Mutating a nanobody against Thermoflavifilum RimM

The starting design is a nanobody modelled with all three CDR loops against ribosome maturation factor RimM from Thermoflavifilum.

Target sequence: MARLVTGYAENYYPVGKIVGVRGIRGEMVVQHTMGEDPVLDQWEVVFIELRKHSFIPYFIQSAQLPNTHELWLQLQEIQTREQALPLIHKQLYLPEEEFRARAPHSPFQLLGYEIHIQDKSSPGCLGLVEEIIEAPTQLILKTFYQQKEILIPLNEQTWVATDSRKRQLHLRLPEGLLDVYL

Starting nanobody: QVQLVESGGGLVQAGGSLRLACIASGRTSSIFATAWFRQAPGKEREFVAAISFLLDITYYGESVKGRFTISRDNAKNTVYLQMNRLKPEDTAVYFCAASTNPSVNVYKPRSYNFWGQGTQVTVSS

Predicted structure:
């Protein structure tokens, strides 16, 4: 469900989606994408995409992890249920450097990486990681190639290497997988 | 099937250095992360350091940050733990662990599905 969105000044990485409101003071329930054990200590600002490509900073009053999938946020600008309700379904973001620090276990750090296929019958750089879907034993990477949506499994069978300096994932795919799409 | 063997443990005086090695064999291409944990007598297993091969990120426990360095040599399927400025409190059995899950939480022992036998590190005052 997470998507890399390039903002005006920096890349924004997904924190989660507001799915509910808790109580009369507008504490929000977030289904988060920060992985296990996100770092909440001294967290001051989160960004909400209110309109396409419009990322607005909100100051965090408190943040809690009641379980591994939910993040409860009280924002200083949102102090009533009425103020919080319009934010349901909005996506939360952090700049790349802060996302890396706060979500060290999140596979969504791979958003925006180039996908490179090792098989010589493949096109080489297939595209960028546009979306990541978590599954029990693998990740599903979504990219676009020649305007077609390509879904690529990342697991112990397909992964070859990561080059973080070049922001590249090197994969080996089952023979003929790309033929299904092309 | 992955097998891990630790080496490099031993006795060292406080302030000294040791380098541990974790040598992997078997289906090593399926390893997404390798970590070091340690356990002193009567204490719970403690996270020391990890490297995520998927994310290309290193992680350190607070008590070792700045003193220990984790690194890898892919050609030898080996992960190293360089331990500098050793203290008596670093005395423990050090275990190497590996995970084949791309969503591994590097800090949690339960995220690792292969473990070495451990190597003793003893730091004398």
């Amino acid at each position: 469900m997470a998507r890399l969105v390039t903002g005006y000044a920096e890349n924004y990485y997904p924190v989660g989606k507001i799915v509910g409101v808790r109580g009369i003071r507008g504490e929000m329930v977030v289904q988060h994408t920060m992985g296990e054990d996100p770092v909440l200590d001294q967290w001051e600002v989160v960004f909400i995409e209110l309109r396409k490509h419009s990322f607005i900073p909100y100051f965090i009053q408190s943040a809690q992890l009641p379980n591994t999938h939910e993040l409860w946020l009280q924002l200083q600008e949102i102090q009533t249920r009425e103020q919080a309700l319009p934010l349901i379904h909005k996506q939360l973001y952090l700049p790349e450097e802060e996302f890396r620090a706060r979500a060290p276990h999140s596979p969504f750090q791979l958003l925006g990486y180039e996908i490179h296929i090792q098989d010589k019958s493949s096109p080489g750089c297939l595209g960028l990681v546009e979306e990541i879907i978590e599954a029990p034993t693998q990740l599903i990477l979504k990219t676009f190639y020649q305007q077609k949506e390509i879904l690529i499994p990342l697991n112990e069978q397909t992964w070859v290497a990561t080059d973080s300096r070049k922001r590249q994932l090197h994969l080996r795919l089952p023979e003929g997988l790309l033929d299904v799409y092309l | 099937q992955v097998q891990l063997v630790e080496s490099g443990g031993g006795l060292v005086q406080a302030g000294g250095s040791l380098r541990l090695a974790c040598i992997a064999s078997g289906r090593t291409s399926s390893i997404f992360a390798t970590a070091w944990f340690r356990q002193a007598p009567g204490k719970e297993r403690e996270f020391v350091a990890a490297i995520s091969f998927l994310l290309d990120i290193t992680y350190y426990g607070e008590s070792v940050k700045g003193r220990f360095t984790i690194s890898r040599d892919n050609a030898k399927n080996t992960v190293y733990l360089q331990m500098n400025r050793l203290k008596p409190e670093d005395t423990a059995v050090y275990f190497c662990a590996a995970s084949t899950n791309p969503s591994v939480n590097v800090y949690k022992p339960r995220s690792y599905n292969f473990w070495g036998q451990g190597t003793q590190v003893t730091v004398s005052s």

Numbering runs sequentially along each chain, not by an antibody scheme. The binder's Phe32, Phe53, Leu54 and Leu55 cover a hydrophobic patch formed by RimM Leu110, Leu154 and Trp159, and its Asp56 hydrogen bonds to RimM Ser164. CDR3 reaches the target's Glu36, His105, Gln138 and Leu139. However believable, all structures and binding effects here are computed, not measured.

The first mutant changes Pro102 to Leu in CDR3 and is expected to enhance affinity. Proline rests against RimM Gln138 and Leu139, whereas leucine keeps only Gln138. Elsewhere, binder Asp56 gains contact with target Thr162 and a backbone hydrogen bond to Ser164, while packing on target Leu154 and Asn155 is lost. The benefit may come from this resettling, since the local contacts do not explain it. This mutant becomes the incumbent, the design that further mutations are built on and compared with.

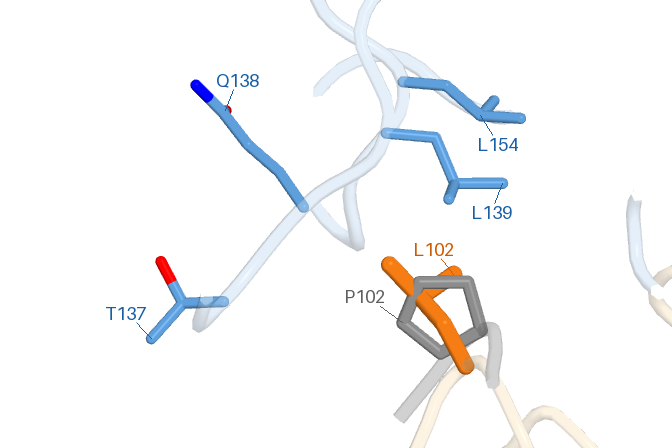
Pro102 to Leu, with the old side chain gray, the new one orange, and RimM Thr137, Gln138, Leu139 and Leu154 blue. Only one of the repeated predictions is pictured each time, with dashes for its possible hydrogen bonds; the text counts only contacts that most of the models share.

Arg27 to Tyr with Asp56 to Ser gives a large predicted loss. In the incumbent, Arg27 forms a salt bridge with RimM Glu156, and Asp56 hydrogen bonds to both the side chain and backbone of RimM Ser164. The mutant cannot be placed reliably on the target, so its contacts are unknown, and either mutation could be responsible.

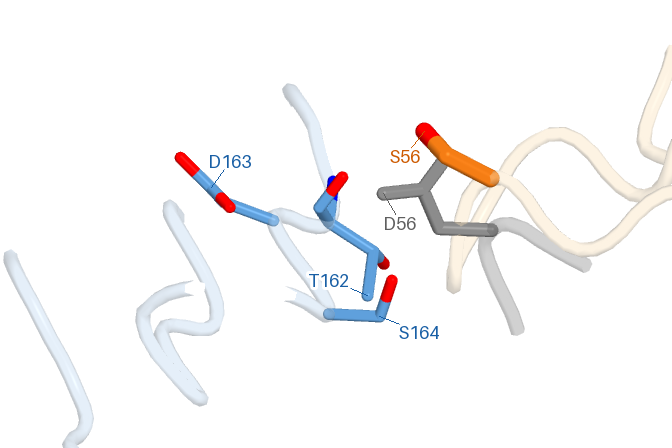
Asp56 to Ser, laid onto the incumbent's pose beside RimM Thr162, Asp163 and Ser164.

Leu54 to Thr with Asp56 to Tyr is strongly disfavored by the calculation. Again no trustworthy binding position emerges. Threonine may be too small and polar to replace leucine against RimM Leu110 and Trp159, and tyrosine may disrupt the bonds to Ser164, but the effects cannot be separated.

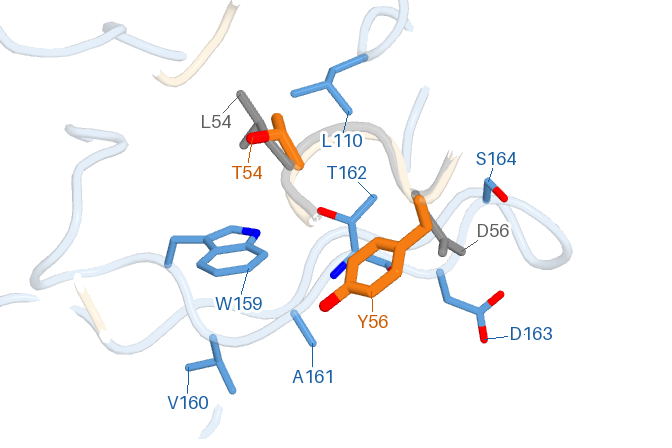
Leu54 to Thr and Asp56 to Tyr, laid onto the incumbent's pose near RimM Leu110, Trp159, Thr162 and Ser164.

Ser29 to Thr leaves predicted affinity about the same. Either side chain only grazes RimM Glu156, so the added methyl probably has little to act on. Serine stays.

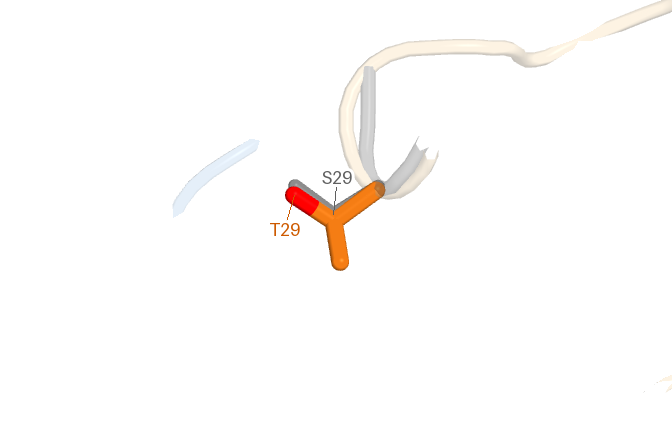
Ser29 to Thr, with no target residue close enough to draw.

Leu102 to Phe is predicted to destabilize the complex. The ring keeps leucine's contact with RimM Gln138 and adds Leu139, so the contacts do not account for the loss. Leucine is retained.

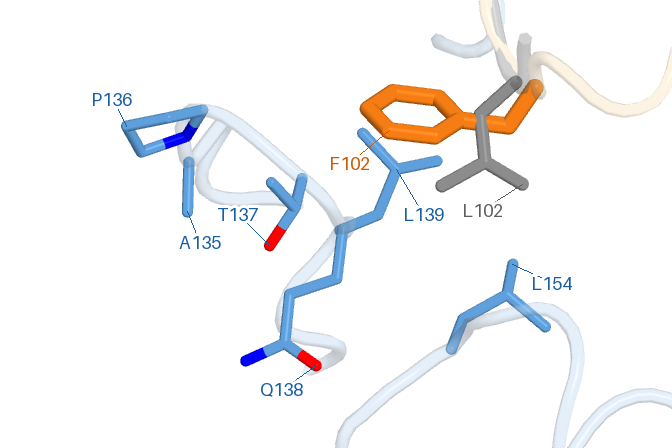
Leu102 to Phe near RimM Gln138, Leu139 and Leu154.

Leu54 to Met together with Ser103 to Asn is expected to reduce affinity. Methionine preserves the packing on RimM Trp159 and the backbone hydrogen bond to Thr162, but loses Leu110. Ser103 brushes the target's Glu36 and Pro107, while asparagine finds no lasting partner. Poorer coverage of the hydrophobic patch is a plausible cause, though either mutation may contribute.

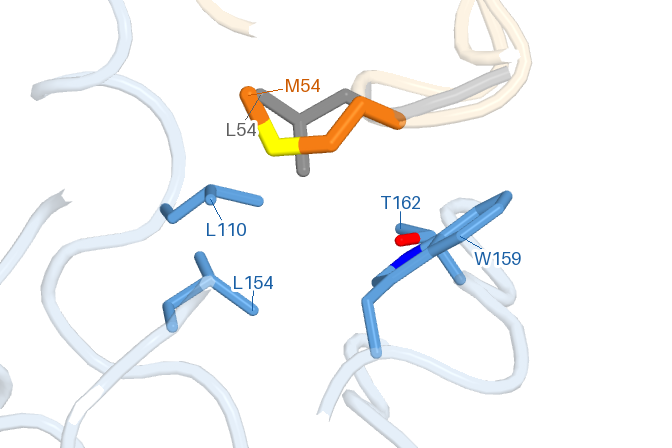
Leu54 to Met among RimM Leu110, Leu154, Trp159 and Thr162.

Ser103 to Arg with Asn105 to Val brings a predicted gain. The long arginine hydrogen bonds to the backbone of RimM Ala135, a contact serine lacks. Valine gives up asparagine's hydrogen bonds to target Asp37 and His105 but still lies against Glu36 and His105, and neighboring binder Val106 gains a backbone hydrogen bond to that histidine. Binder Leu102 also picks up RimM Leu139. The credit belongs to the pair, and both enter the incumbent.

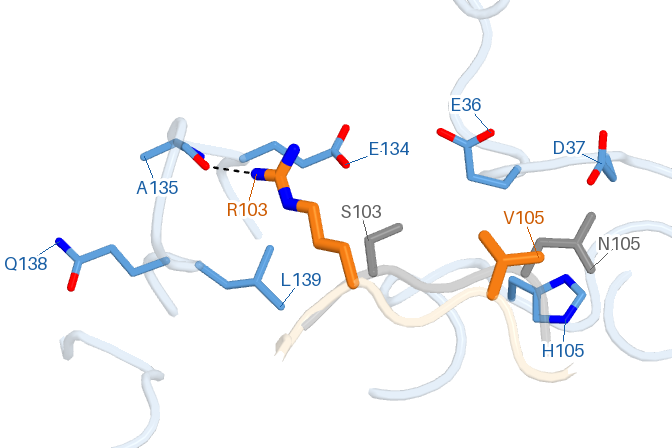
Ser103 to Arg and Asn105 to Val, with RimM Glu36, Asp37, His105, Glu134 and Ala135.

Asp56 to His is expected to reduce affinity sharply. Histidine still hydrogen bonds to RimM Ser164, adds a bond to the Thr162 backbone, and removes the like-charge pairing with Asp163. However, the packing on Thr162 disappears, as does the bond from the binder's own backbone to Ser164. The compact geometry of aspartate seems to matter more than any repulsion from its acidic neighbor.

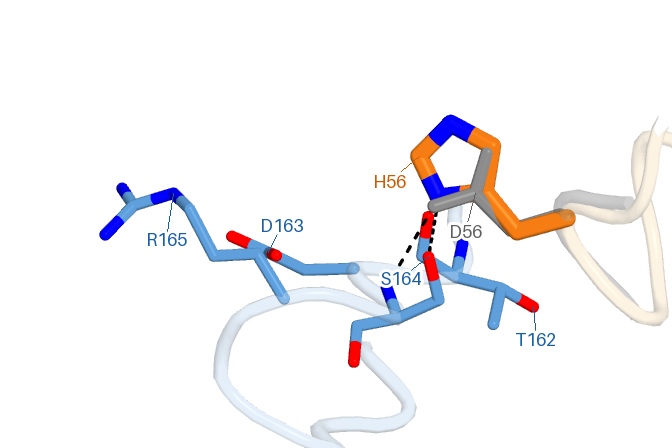
Asp56 to His beside RimM Thr162, Asp163, Ser164 and Arg165.

Leu54 to Tyr combined with Ile57 to Tyr is disfavored by the calculation. Tyr54 keeps RimM Leu110 and Thr162 but trades Trp159 for Leu154. Tyr57 leans on target Arg100, where isoleucine only skims Gln109, and binder Leu102 loses RimM Leu139. Leaving the tryptophan may be costly, although this pair does not isolate it.

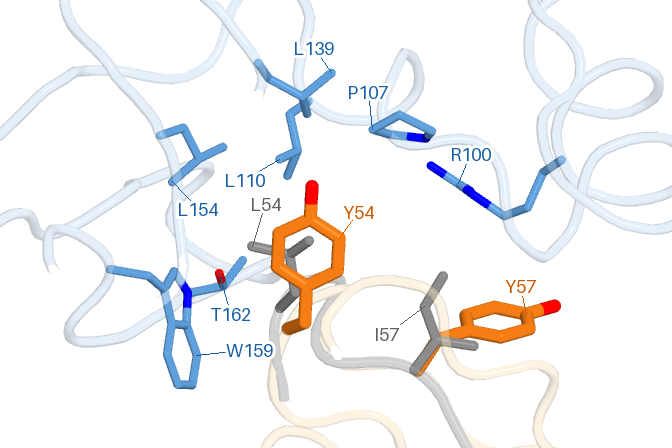
Leu54 to Tyr and Ile57 to Tyr, with RimM Arg100, Leu110, Leu154 and Trp159.

Ile57 to Arg is predicted to stabilize the complex. A position that hardly met the target now hydrogen bonds to RimM Gln109 and the backbone of Arg100, and lies along Pro104. Arginine offers an aliphatic stem tipped with hydrogen bond donors, which apparently outweighs the nearby positive charge of Arg100. Arg57 is carried forward.

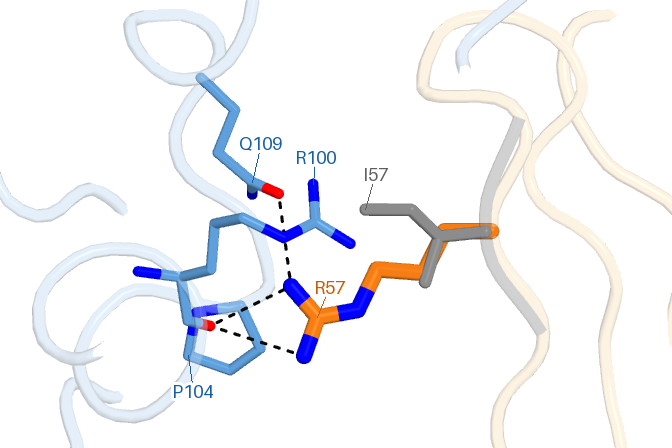
Ile57 to Arg near RimM Arg100, Pro104 and Gln109.

Arg57 to Ser is a predicted loss. The hydrogen bonds to RimM Arg100 and Gln109 vanish, leaving a faint touch on Pro104. Serine is polar, but presumably too short to span the gap.

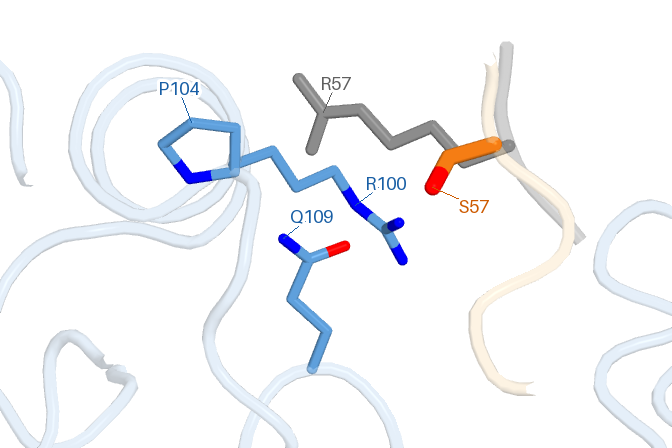
Arg57 to Ser near RimM Arg100, Pro104 and Gln109.

Tyr59 to Met with Val105 to Ser is essentially neutral in the calculation. Methionine loses tyrosine's hydrogen bond to the RimM Pro104 backbone but contacts both Pro104 and His105. Serine keeps target Glu36 and exchanges packing on His105 for a hydrogen bond to Asp37. These trades may cancel or may each be minor, and the incumbent stands.

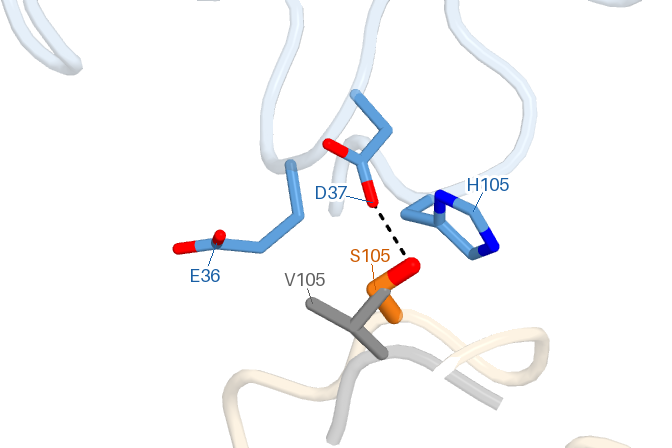
Val105 to Ser beside RimM Glu36, Asp37 and His105.

Lys108 to Phe is expected to reduce affinity. Lysine forms a salt bridge with RimM Asp37, whereas the uncharged ring makes no consistent contact. Binder Tyr59 gains target His105 and binder Leu102 loses target Leu139, but the missing charge pair is the simplest explanation.

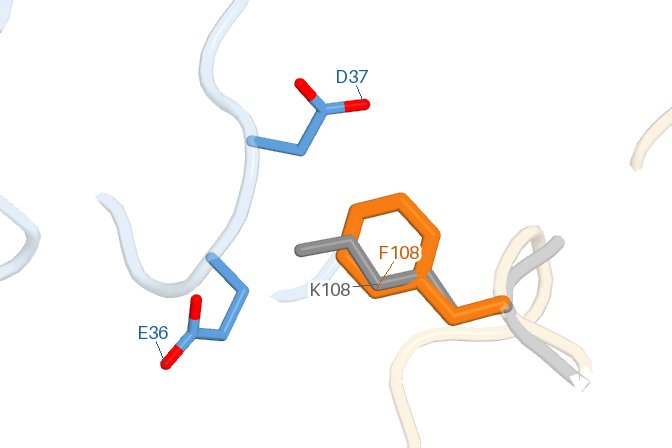
Lys108 to Phe beside RimM Glu36 and Asp37.

With Leu54 to Ser, the calculation predicts a less stable complex. The backbone hydrogen bond to RimM Thr162 survives, but the side chain no longer meets Leu110 or Trp159. Binder Leu55 also loses target Gln109, while binder Leu102 gains target Leu154. As a lone mutation, this is the clearest suggestion that position 54 needs hydrophobic bulk.

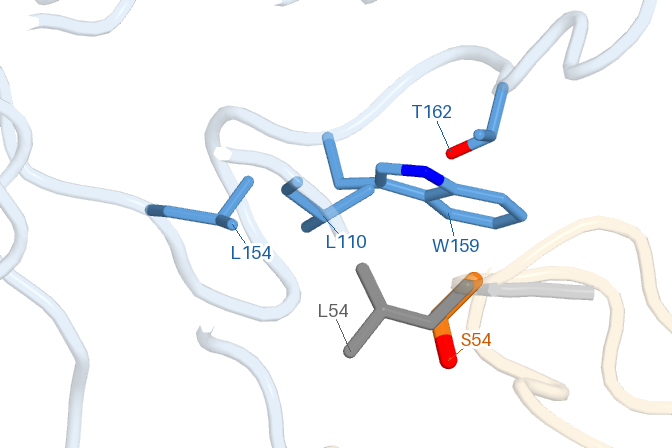
Leu54 to Ser among RimM Leu110, Leu154, Trp159 and Thr162.

Phe32 to Leu with Leu55 to Met produces a predicted loss. Leu32 keeps the ring's partners, RimM Glu156 and Trp159, while Met55 keeps Gln109 and Leu110 but shifts from His105 to Pro107. Binder Leu102 gains target Asn155, yet Tyr59 stops packing against target Pro104, and Val106 loses its backbone bond to target His105. The cost may be spread across the interface and cannot be assigned to either mutation.

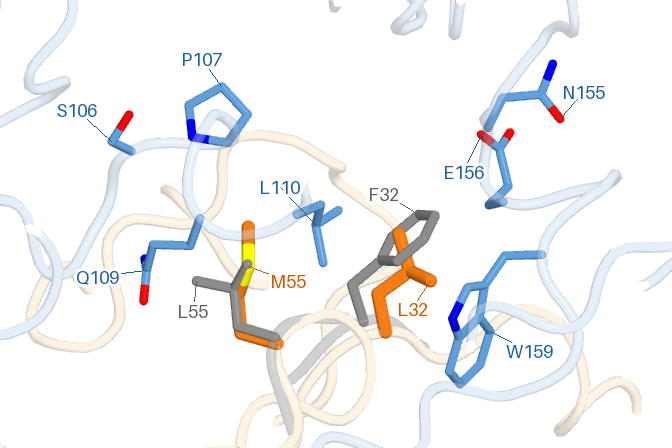
Phe32 to Leu and Leu55 to Met, with RimM Pro107, Gln109, Leu110, Glu156 and Trp159.

Arg57 to Val is disfavored by the calculation. Valine cannot make arginine's hydrogen bonds and only brushes RimM Pro104 and His105. The binder's Leu55, Tyr59 and Val106 lose interactions too, suggesting that arginine helps seat the surrounding residues.

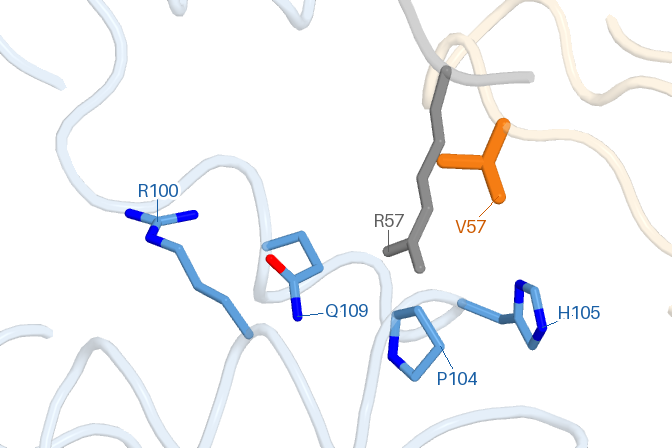
Arg57 to Val near RimM Arg100, Pro104, His105 and Gln109.

The best design overall carries Pro102 to Leu, Ser103 to Arg, Asn105 to Val and Ile57 to Arg, for a large predicted gain over the start and a confidently modelled interface.

Final nanobody: QVQLVESGGGLVQAGGSLRLACIASGRTSSIFATAWFRQAPGKEREFVAAISFLLDRTYYGESVKGRFTISRDNAKNTVYLQMNRLKPEDTAVYFCAASTNLRVVVYKPRSYNFWGQGTQVTVSS

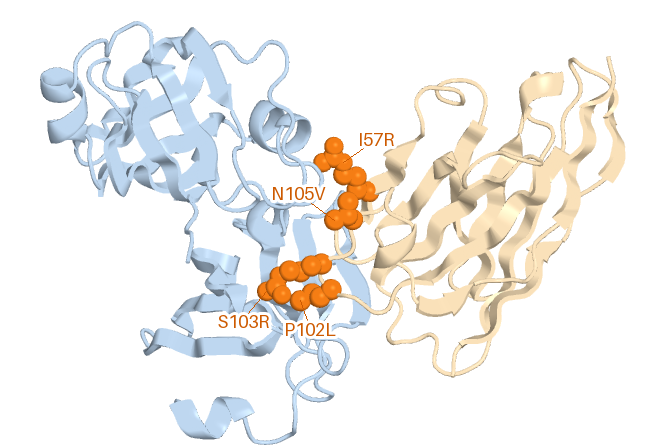
The whole final complex, with RimM pale blue, the nanobody pale orange, and side chains that differ from the start as orange spheres.

Against this target, the predictions favor a hydrophobic center, with binder Phe32, Phe53, Leu54 and Leu55 covering RimM Trp159 and Leu110. Beside it, they favor a compact Asp56 bonded to target Ser164 and a long Arg57 reaching target Gln109 and the Arg100 backbone, even though each sits near a like charge. In CDR3 they prefer Leu102 on RimM Gln138 and Leu139, and a positive Lys108 opposite Asp37. Arg103 and Val105 are favored as a pair: in the final model, the arginine forms a salt bridge with RimM Glu134 and bonds to the Ala135 and Pro136 backbone, while the valine joins binder Val106 and Tyr107 around target His105.

The predictions argue most strongly against replacing Asp56, and also against shortening Arg57, putting a small polar residue at 54, or placing phenylalanine at 102 or 108. Threonine at 29, or methionine at 59 paired with serine at 105, appears tolerated but offers no predicted gain.